A binder for this site on the DUF2695 domain-containing protein from Micrococcales has to cover a long, largely hydrophobic helical surface while accommodating the acidic and basic side chains around it. Every structure and binding outcome here was computed, and none was measured.

Target sequence: MDINPITEEAENIVFDAVLALVTPRVGECLACFVARQVDQFGCDSTHRFFLLYRDQRAPRASALLDRLSAMGAYCDCEMFLNAYELAERFWKPGAWLPGADGGEEWWDPEPPEKAPPCEGVRRGSTKPCTIWERIARG

Starting binder: SKLTEEQREEIERRVREKVKEALDILAELAASGGSPEERRKKRMEKMEEIYDKTKDLIEEIVEEFNAQ

Backbone model:
């Protein structure tokens, strides 16, 4: 056996990282992909991850940018400010907690520290999976 | 005979930097005109280039580890 264990392990890290860093996972929805990319690389005030998702998973979605802009998402991070949030069922409920003056203070519901796994979408879809819901426009 | 956690983290960091350098190009390809098929071909060519360059980088990193 001529396998160099250190070289092989290093090459597997490279292969997995290149794929994981720029390619949607199998069945991964647009919102989960963009969230993962923004977490890894940040938002550069463009919609580069919307476009990378479109070309890799939904090449026929020619109106994607217009639709997201109509929802207030002109860049990748605005998707989570103006378009989609985690579904309410994943949030910590609100609670009355002890306050600074000995009384109680209302603590609003909070999203979980870790997003749930993507629940999947069919091929060609640009819709978020069922862990996401549209943010109501005020 | 296997990578330490520090060596693994260093490899992952350097790979992330290489991918980050390529993101602007991949995004420009995705924003360009032409057909989806033309953009796919160019994207796959760039991805292959990123992989080849990163593989060369990893060989250098392994050599650095062995020289310590």
């Amino acid at each position: 056996m001529d396998i160099n264990p250190i070289t092989e392990e290093a090459e597997n890290i490279v292969f997995d990282a290149v794929l994981a860093l720029v390619t949607p996972r199998v069945g991964e929805c647009l919102a989960c992909f963009v969230a993962r990319q923004v977490d890894q690389f940040g938002c550069d005030s463009t919609h580069r991850f919307f476009l990378l998702y479109r070309d890799q998973r939904a090449p026929r979605a020619s109106a994607l940018l217009d639709r997201l802009s109509a929802m207030g998402a002109y860049c990748d991070c605005e998707m989570f400010l103006n378009a989609y949030e985690l579904a309410e069922r994943f949030w910590k409920p609100g609670a009355w907690l002890p306050g600074a003056d000995g009384g109680e203070e209302w603590w609003d519901p909070e999203p979980p520290e870790k997003a749930p796994p993507c629940e999947g979408v069919r091929r060609g879809s640009t819709k978020p999976c069922t862990i996401w819901e549209r943010i109501a426009r005020g | 005979s296997k990578l330490t956690e520090e060596q693994r983290e260093e490899i992952e960091r350097r790979v992330r930097e290489k991918v980050k350098e390529a993101l602007d190009i991949l995004a420009e390809l995705a924003a360009s005109g032409g057909s989806p098929e033309e953009r796919r071909k160019k994207r796959m060519e760039k991805m292959e280039e990123i992989y080849d360059k990163t593989k060369d980088l990893i060989e250098e990193i392994v050599e650095e580890f062995n020289a310590q």

The 68-residue minibinder laid two helices along the site. Its Leu3 and Arg8 met target Glu9, its Val19 and Leu23 reached target Phe41, and its Asp24 and Arg39 formed salt bridges with target Arg48 and Asp55, respectively. Each round made substitutions in the template, the best binder so far, and only improvements were carried forward.

## Round 1: L3V, L23K, V62L

Together, L3V, L23K and V62L made binding far less likely, by the model. No reliable complex emerged. Binder Leu23 had rested against target Phe41, Arg48 and Phe49, where lysine would plausibly bury a positive charge beside another, though its effect was not isolated.

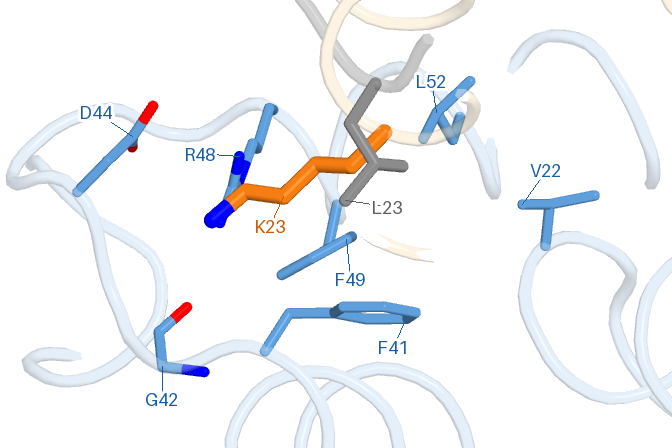
L23K overlaid on the earlier pose, with the old side chain gray, the new one orange, and target residues including Phe41, Arg48 and Phe49 blue. In every panel, a dashed line is a polar contact in that particular model; the text counts only contacts that most of the models share.

## Round 2: R43T

R43T left the predicted chance of binding about the same. This second-helix position traded packing on target Gln56 for a hydrogen bond to target Asp55. Binder Asp24 lost its salt bridge, perhaps offsetting that gain.

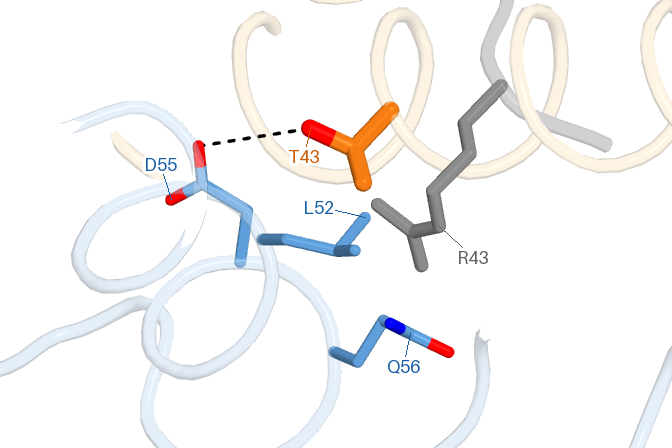
R43T beside target Leu52, Asp55 and Gln56.

## Round 3: I11V, V15I, L23F

With I11V, V15I and L23F, the model found binding far less likely and could not place the binder confidently. The original first-helix residues had covered target Ala10, Ile13, Val14 and the Phe41 patch. All three stayed hydrophobic, suggesting that shape mattered too.

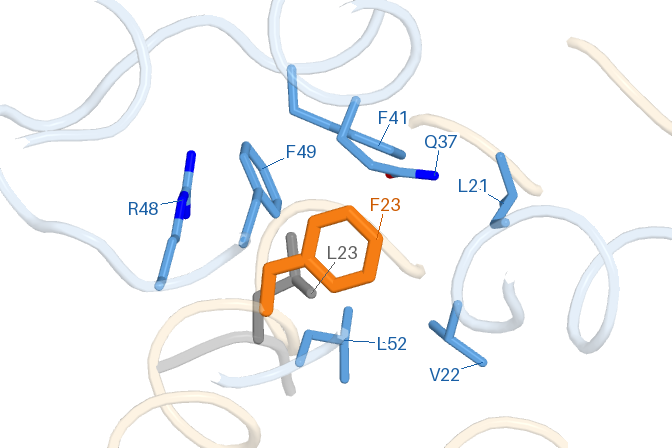
L23F among target Phe41, Arg48 and Phe49.

## Round 4: P36R, M47L, A67E

Predicted binding was essentially unchanged by P36R, M47L and A67E. Binder Leu47 kept methionine's contact with target Val22 and added Val18, as suits another hydrophobic side chain. Binder Arg36 leaned on target Pro59, while position 67 stayed unengaged.

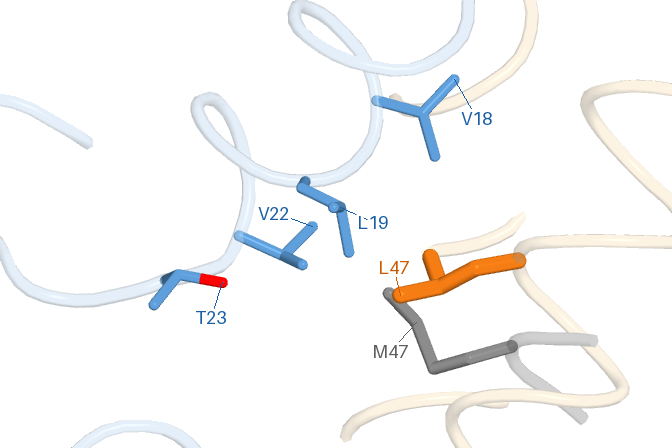
M47L near target Val18 and Val22.

## Round 5: E12D, R43E, V62I

The binder carrying E12D, R43E and V62I was about as likely to bind as the template, by the model. Its Asp12 grazed target Ala17, and its Ile62 preserved packing on target Ile6. Binder Glu43 approached the like-charged target Asp55 without evident net cost.

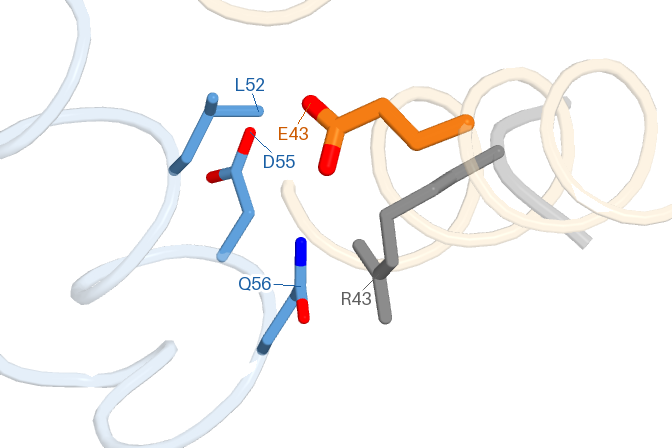
R43E with target Leu52, Asp55 and Gln56.

## Round 6: K20R, L23M, A31G

K20R, L23M and A31G sharply lowered the modelled likelihood of binding. Binder Met23 kept leucine's partners and Gly31 stayed peripheral, but position 20 left target Phe41 to hydrogen-bond with the Gln40 backbone. The second helix also lost contacts with target Ile6, Ala10 and Val14, so reduced hydrophobic coverage may have contributed.

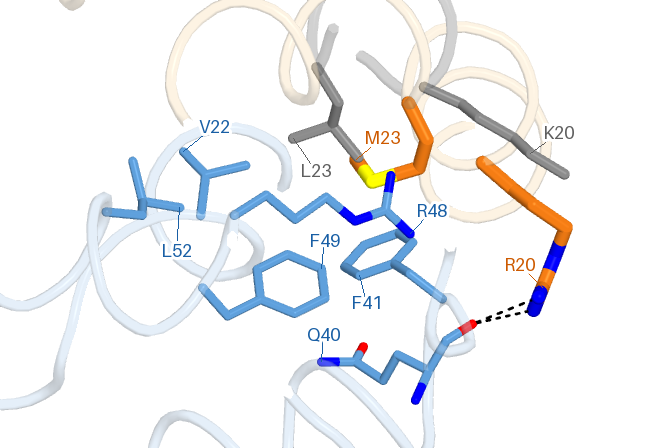
L23M and K20R near target Gln40, Phe41, Arg48 and Phe49.

## Round 7: A27M, A30M, R39F

After A27M, A30M and R39F, binding was predicted to be far less likely, with no dependable pose. The binder's alanines had sat against target Arg48 and Leu51, where methionines might not fit. Phenylalanine also could not replace the salt bridge to target Asp55.

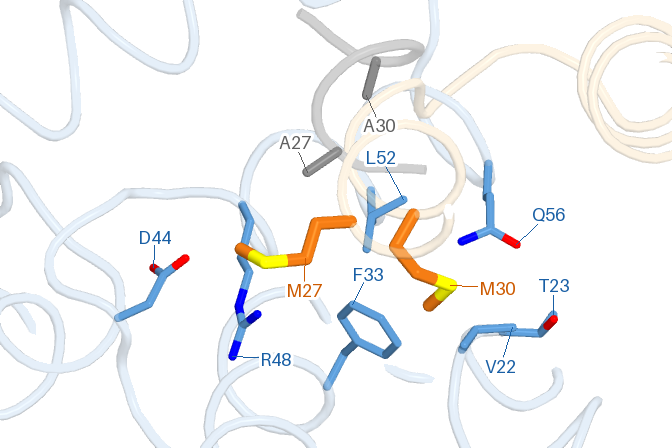
A30M and A27M overlaid on the earlier pose, near target Arg48, Leu52 and Gln56.

## Round 8: A27L

A27L alone made the design far less likely to bind, by the model. Binder Ala27 had fitted against target Arg48, whereas the leucine variant found no convincing placement. The helix probably passed too close there to admit a large side chain.

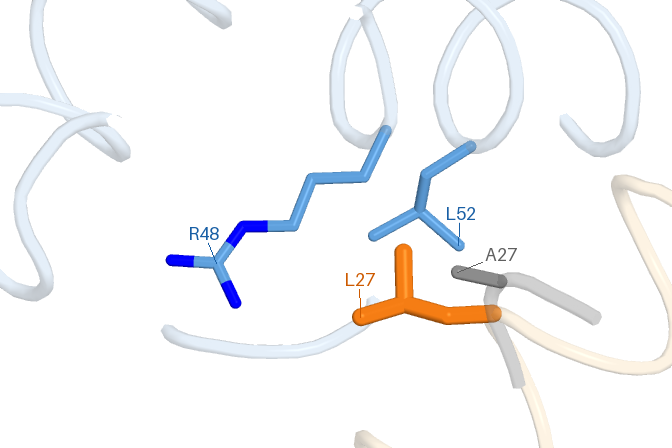
A27L beside target Arg48 and Leu52.

## Round 9: E12M

E12M made little difference to predicted binding. Methionine covered target Ile13 and Ala17, where glutamate had only brushed Ile13. However, binder Ile11 and Val15 lost contacts nearby, suggesting that packing was merely redistributed.

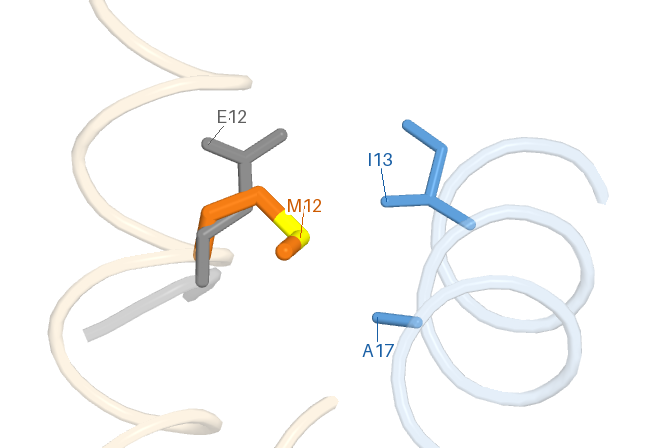
E12M with target Ile13 and Ala17.

## Round 10: L3F

The model judged the L3F variant more likely to bind, and it became the template. In the binder's opening loop, Phe3 lost a backbone hydrogen bond to target Glu9 but kept packing on Ile6, Glu9 and Ala10 and extended to Ile13. The ring probably covered this surface better. Binder Ser1 and Lys2 also gained contacts, although similar gains had brought no benefit in round 9.

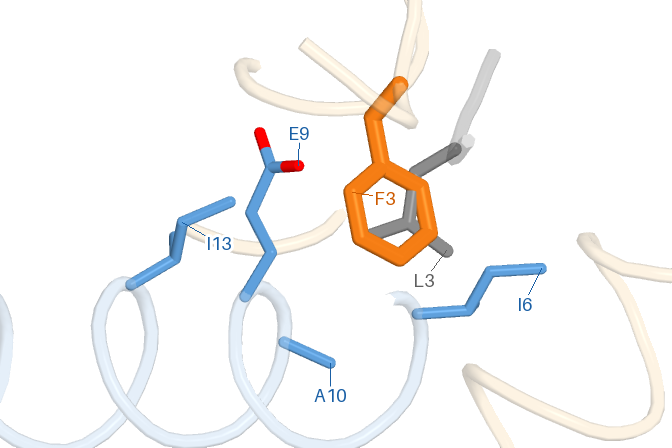
L3F against target Ile6, Glu9, Ala10 and Ile13.

## Round 11: S1A, R8V, K20L

Adding S1A, R8V and K20L made binding less likely, by the model. Target Glu9 lost its salt bridge with binder Arg8 and its hydrogen bonds with binder Ser1 and Lys2, while binder Leu20 scarcely reached target Phe41. Stripping an acidic residue of its partners was a plausible cause.

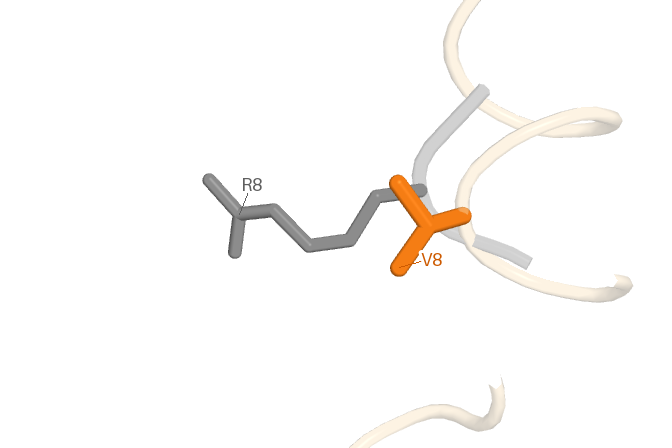
R8V, with the old binder overlaid on the new pose and no target residue close enough to draw.

## Round 12: R39K

R39K reduced the predicted likelihood of binding. Binder Arg39 had packed and formed a salt bridge with target Asp55, whereas lysine held no stable contact, though binder Arg40 took up a bridge. With charge conserved, arginine's reach or broader hydrogen-bonding group may have mattered.

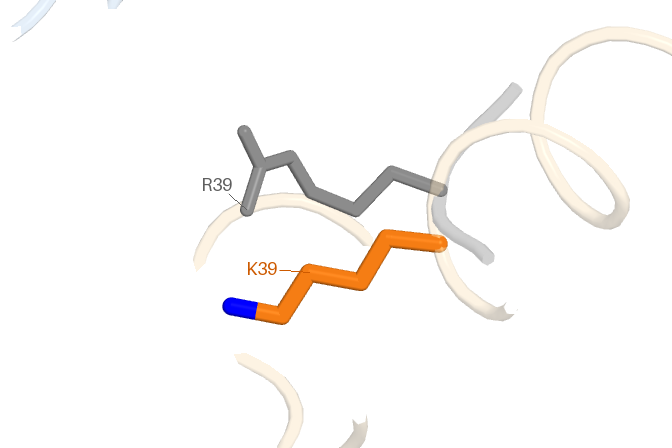
R39K, with the old binder placed on the new pose and no target residue within drawing range.

## Round 13: K2R, I58E, N66W

K2R, I58E and N66W left binding about equally likely in the model. Binder Arg2 kept the backbone hydrogen bond to target Glu9, and binder Trp66 settled on target Ile6. That gain may have balanced binder Glu58, which lost target Phe15 and put negative charge near Glu11.

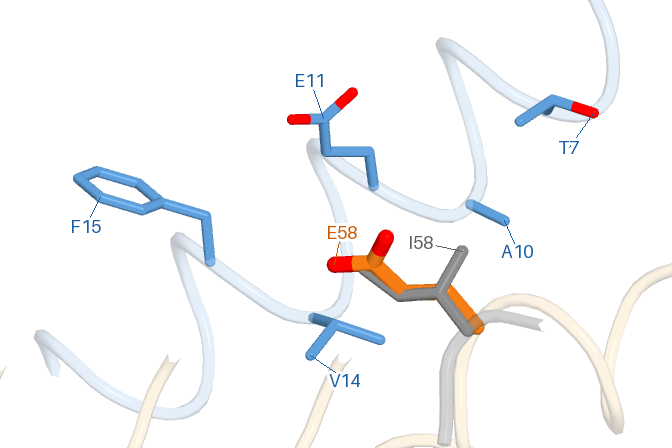
I58E near target Glu11, Val14 and Phe15.

## Round 14: A27G, I50L, N66L

A27G, I50L and N66L raised the modelled chance of binding, and all three entered the template. Binder Gly27 only skimmed target Asp44, Thr46 and Arg48, while binder Leu50 remained marginal at target Val18. Binder Leu66 packed on target Ile6, which asparagine had hardly reached. Either extra clearance or added hydrophobic contact could have helped.

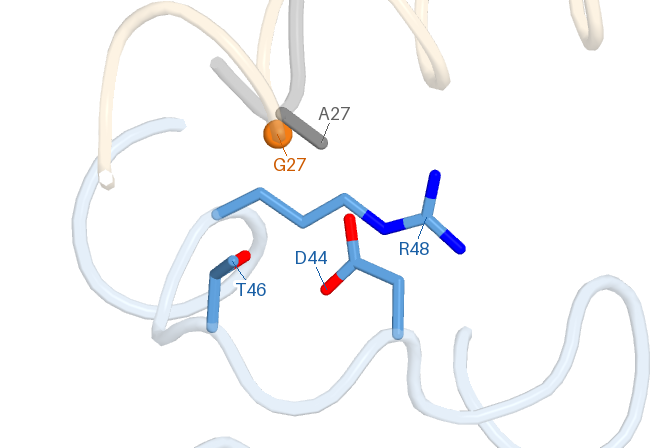
A27G near target Asp44, Thr46 and Arg48, with the old binder overlaid on the new pose.

## Round 15: S1Q, I58T, V62H

By the model, S1Q, I58T and V62H left the design less likely to bind. Binder Thr58 gave up target Val14 and Phe15, and the binder's first two residues lost their hydrogen bonds to target Glu9. A new hydrogen bond from binder His62 to target Thr7 apparently did not compensate.

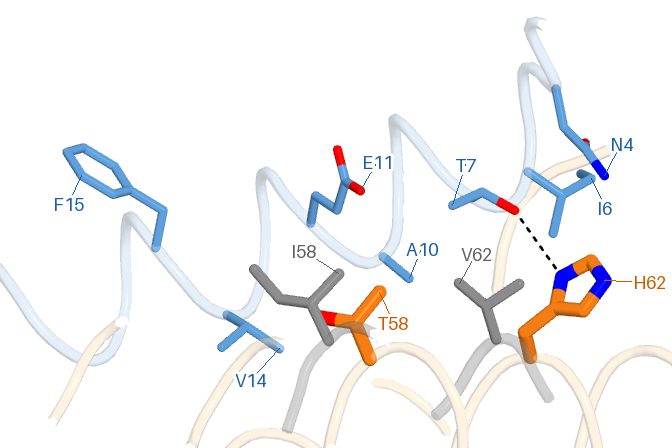
I58T and V62H with target Thr7, Glu11, Val14 and Phe15.

## Round 16: R8A, L26P, T54V

Binding was predicted to be less likely with R8A, L26P and T54V. Binder Ala8 lacked the salt bridge to target Glu9, although binder Val54 added target Phe15. Binder Pro26 met target Phe41 and Phe49 as binder Leu23 left them, possibly because proline distorted the first helix.

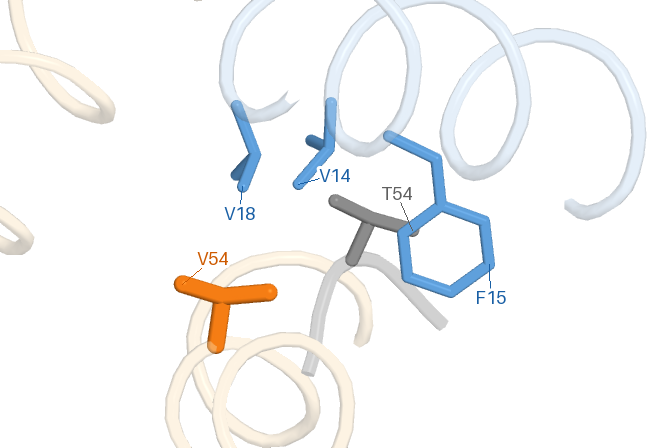
T54V near target Val14, Phe15 and Val18, with the old binder overlaid on the new pose.

## Round 17: P36E, T54S, K55L

P36E, T54S and K55L made binding more likely, by the model, and were kept. Binder Glu36 formed a salt bridge with target Arg54 from a previously unengaged position. Binder Ser54 exchanged target Val14 and Val18 for Phe15, which binder Leu55 now contacted more fully than lysine had. Both charge pairing and ring coverage may have contributed.

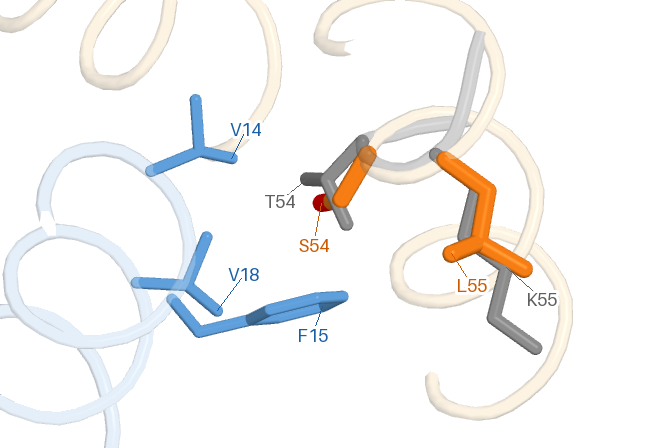
T54S and K55L beside target Val14, Phe15 and Val18.

## The resulting design and what the target wants

The best design came from round 17 and carried L3F, A27G, P36E, I50L, T54S, K55L and N66L. It had a confidently predicted interface and was far more likely to bind than the start, by the model.

Final binder: SKFTEEQREEIERRVREKVKEALDILGELAASGGSEEERRKKRMEKMEELYDKSLDLIEEIVEEFLAQ

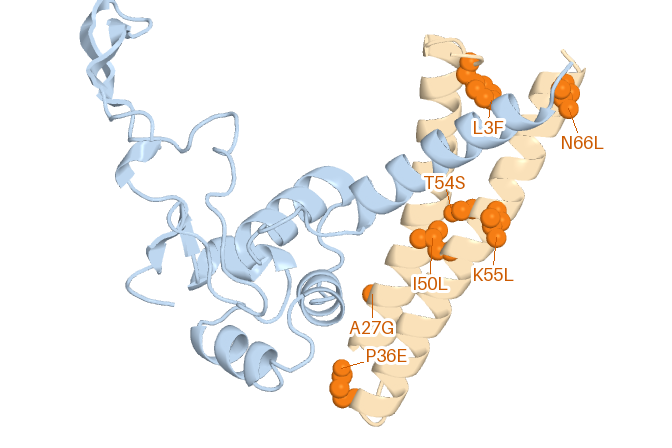
The final complex, with the target pale blue, the binder pale orange and side chains that differ from the start as orange spheres.

The predictions favored broad hydrophobic coverage. Binder Phe3, over target Ile6, Ala10 and Ile13, was the only improvement isolated by a single substitution. Binder Val15, Val19 and Leu23 covered the stretch from target Val14 to Phe41 and Phe49, while binder Leu55 and Ile58 met target Phe15. Binder position 27 appeared to need alanine or glycine.

Around that core, the favored design paired charges: binder Arg8 with target Glu9, Asp24 with target Arg48, Glu36 with target Arg54, and Arg40 and Arg43 with target Asp55. Arginine also outperformed lysine at binder position 39, though the final contacts did not show why.

The predictions argued most directly against bulk at binder position 27. They also discouraged replacing binder Leu23 or removing the partners of target Glu9, although those changes were tested only in combination with others.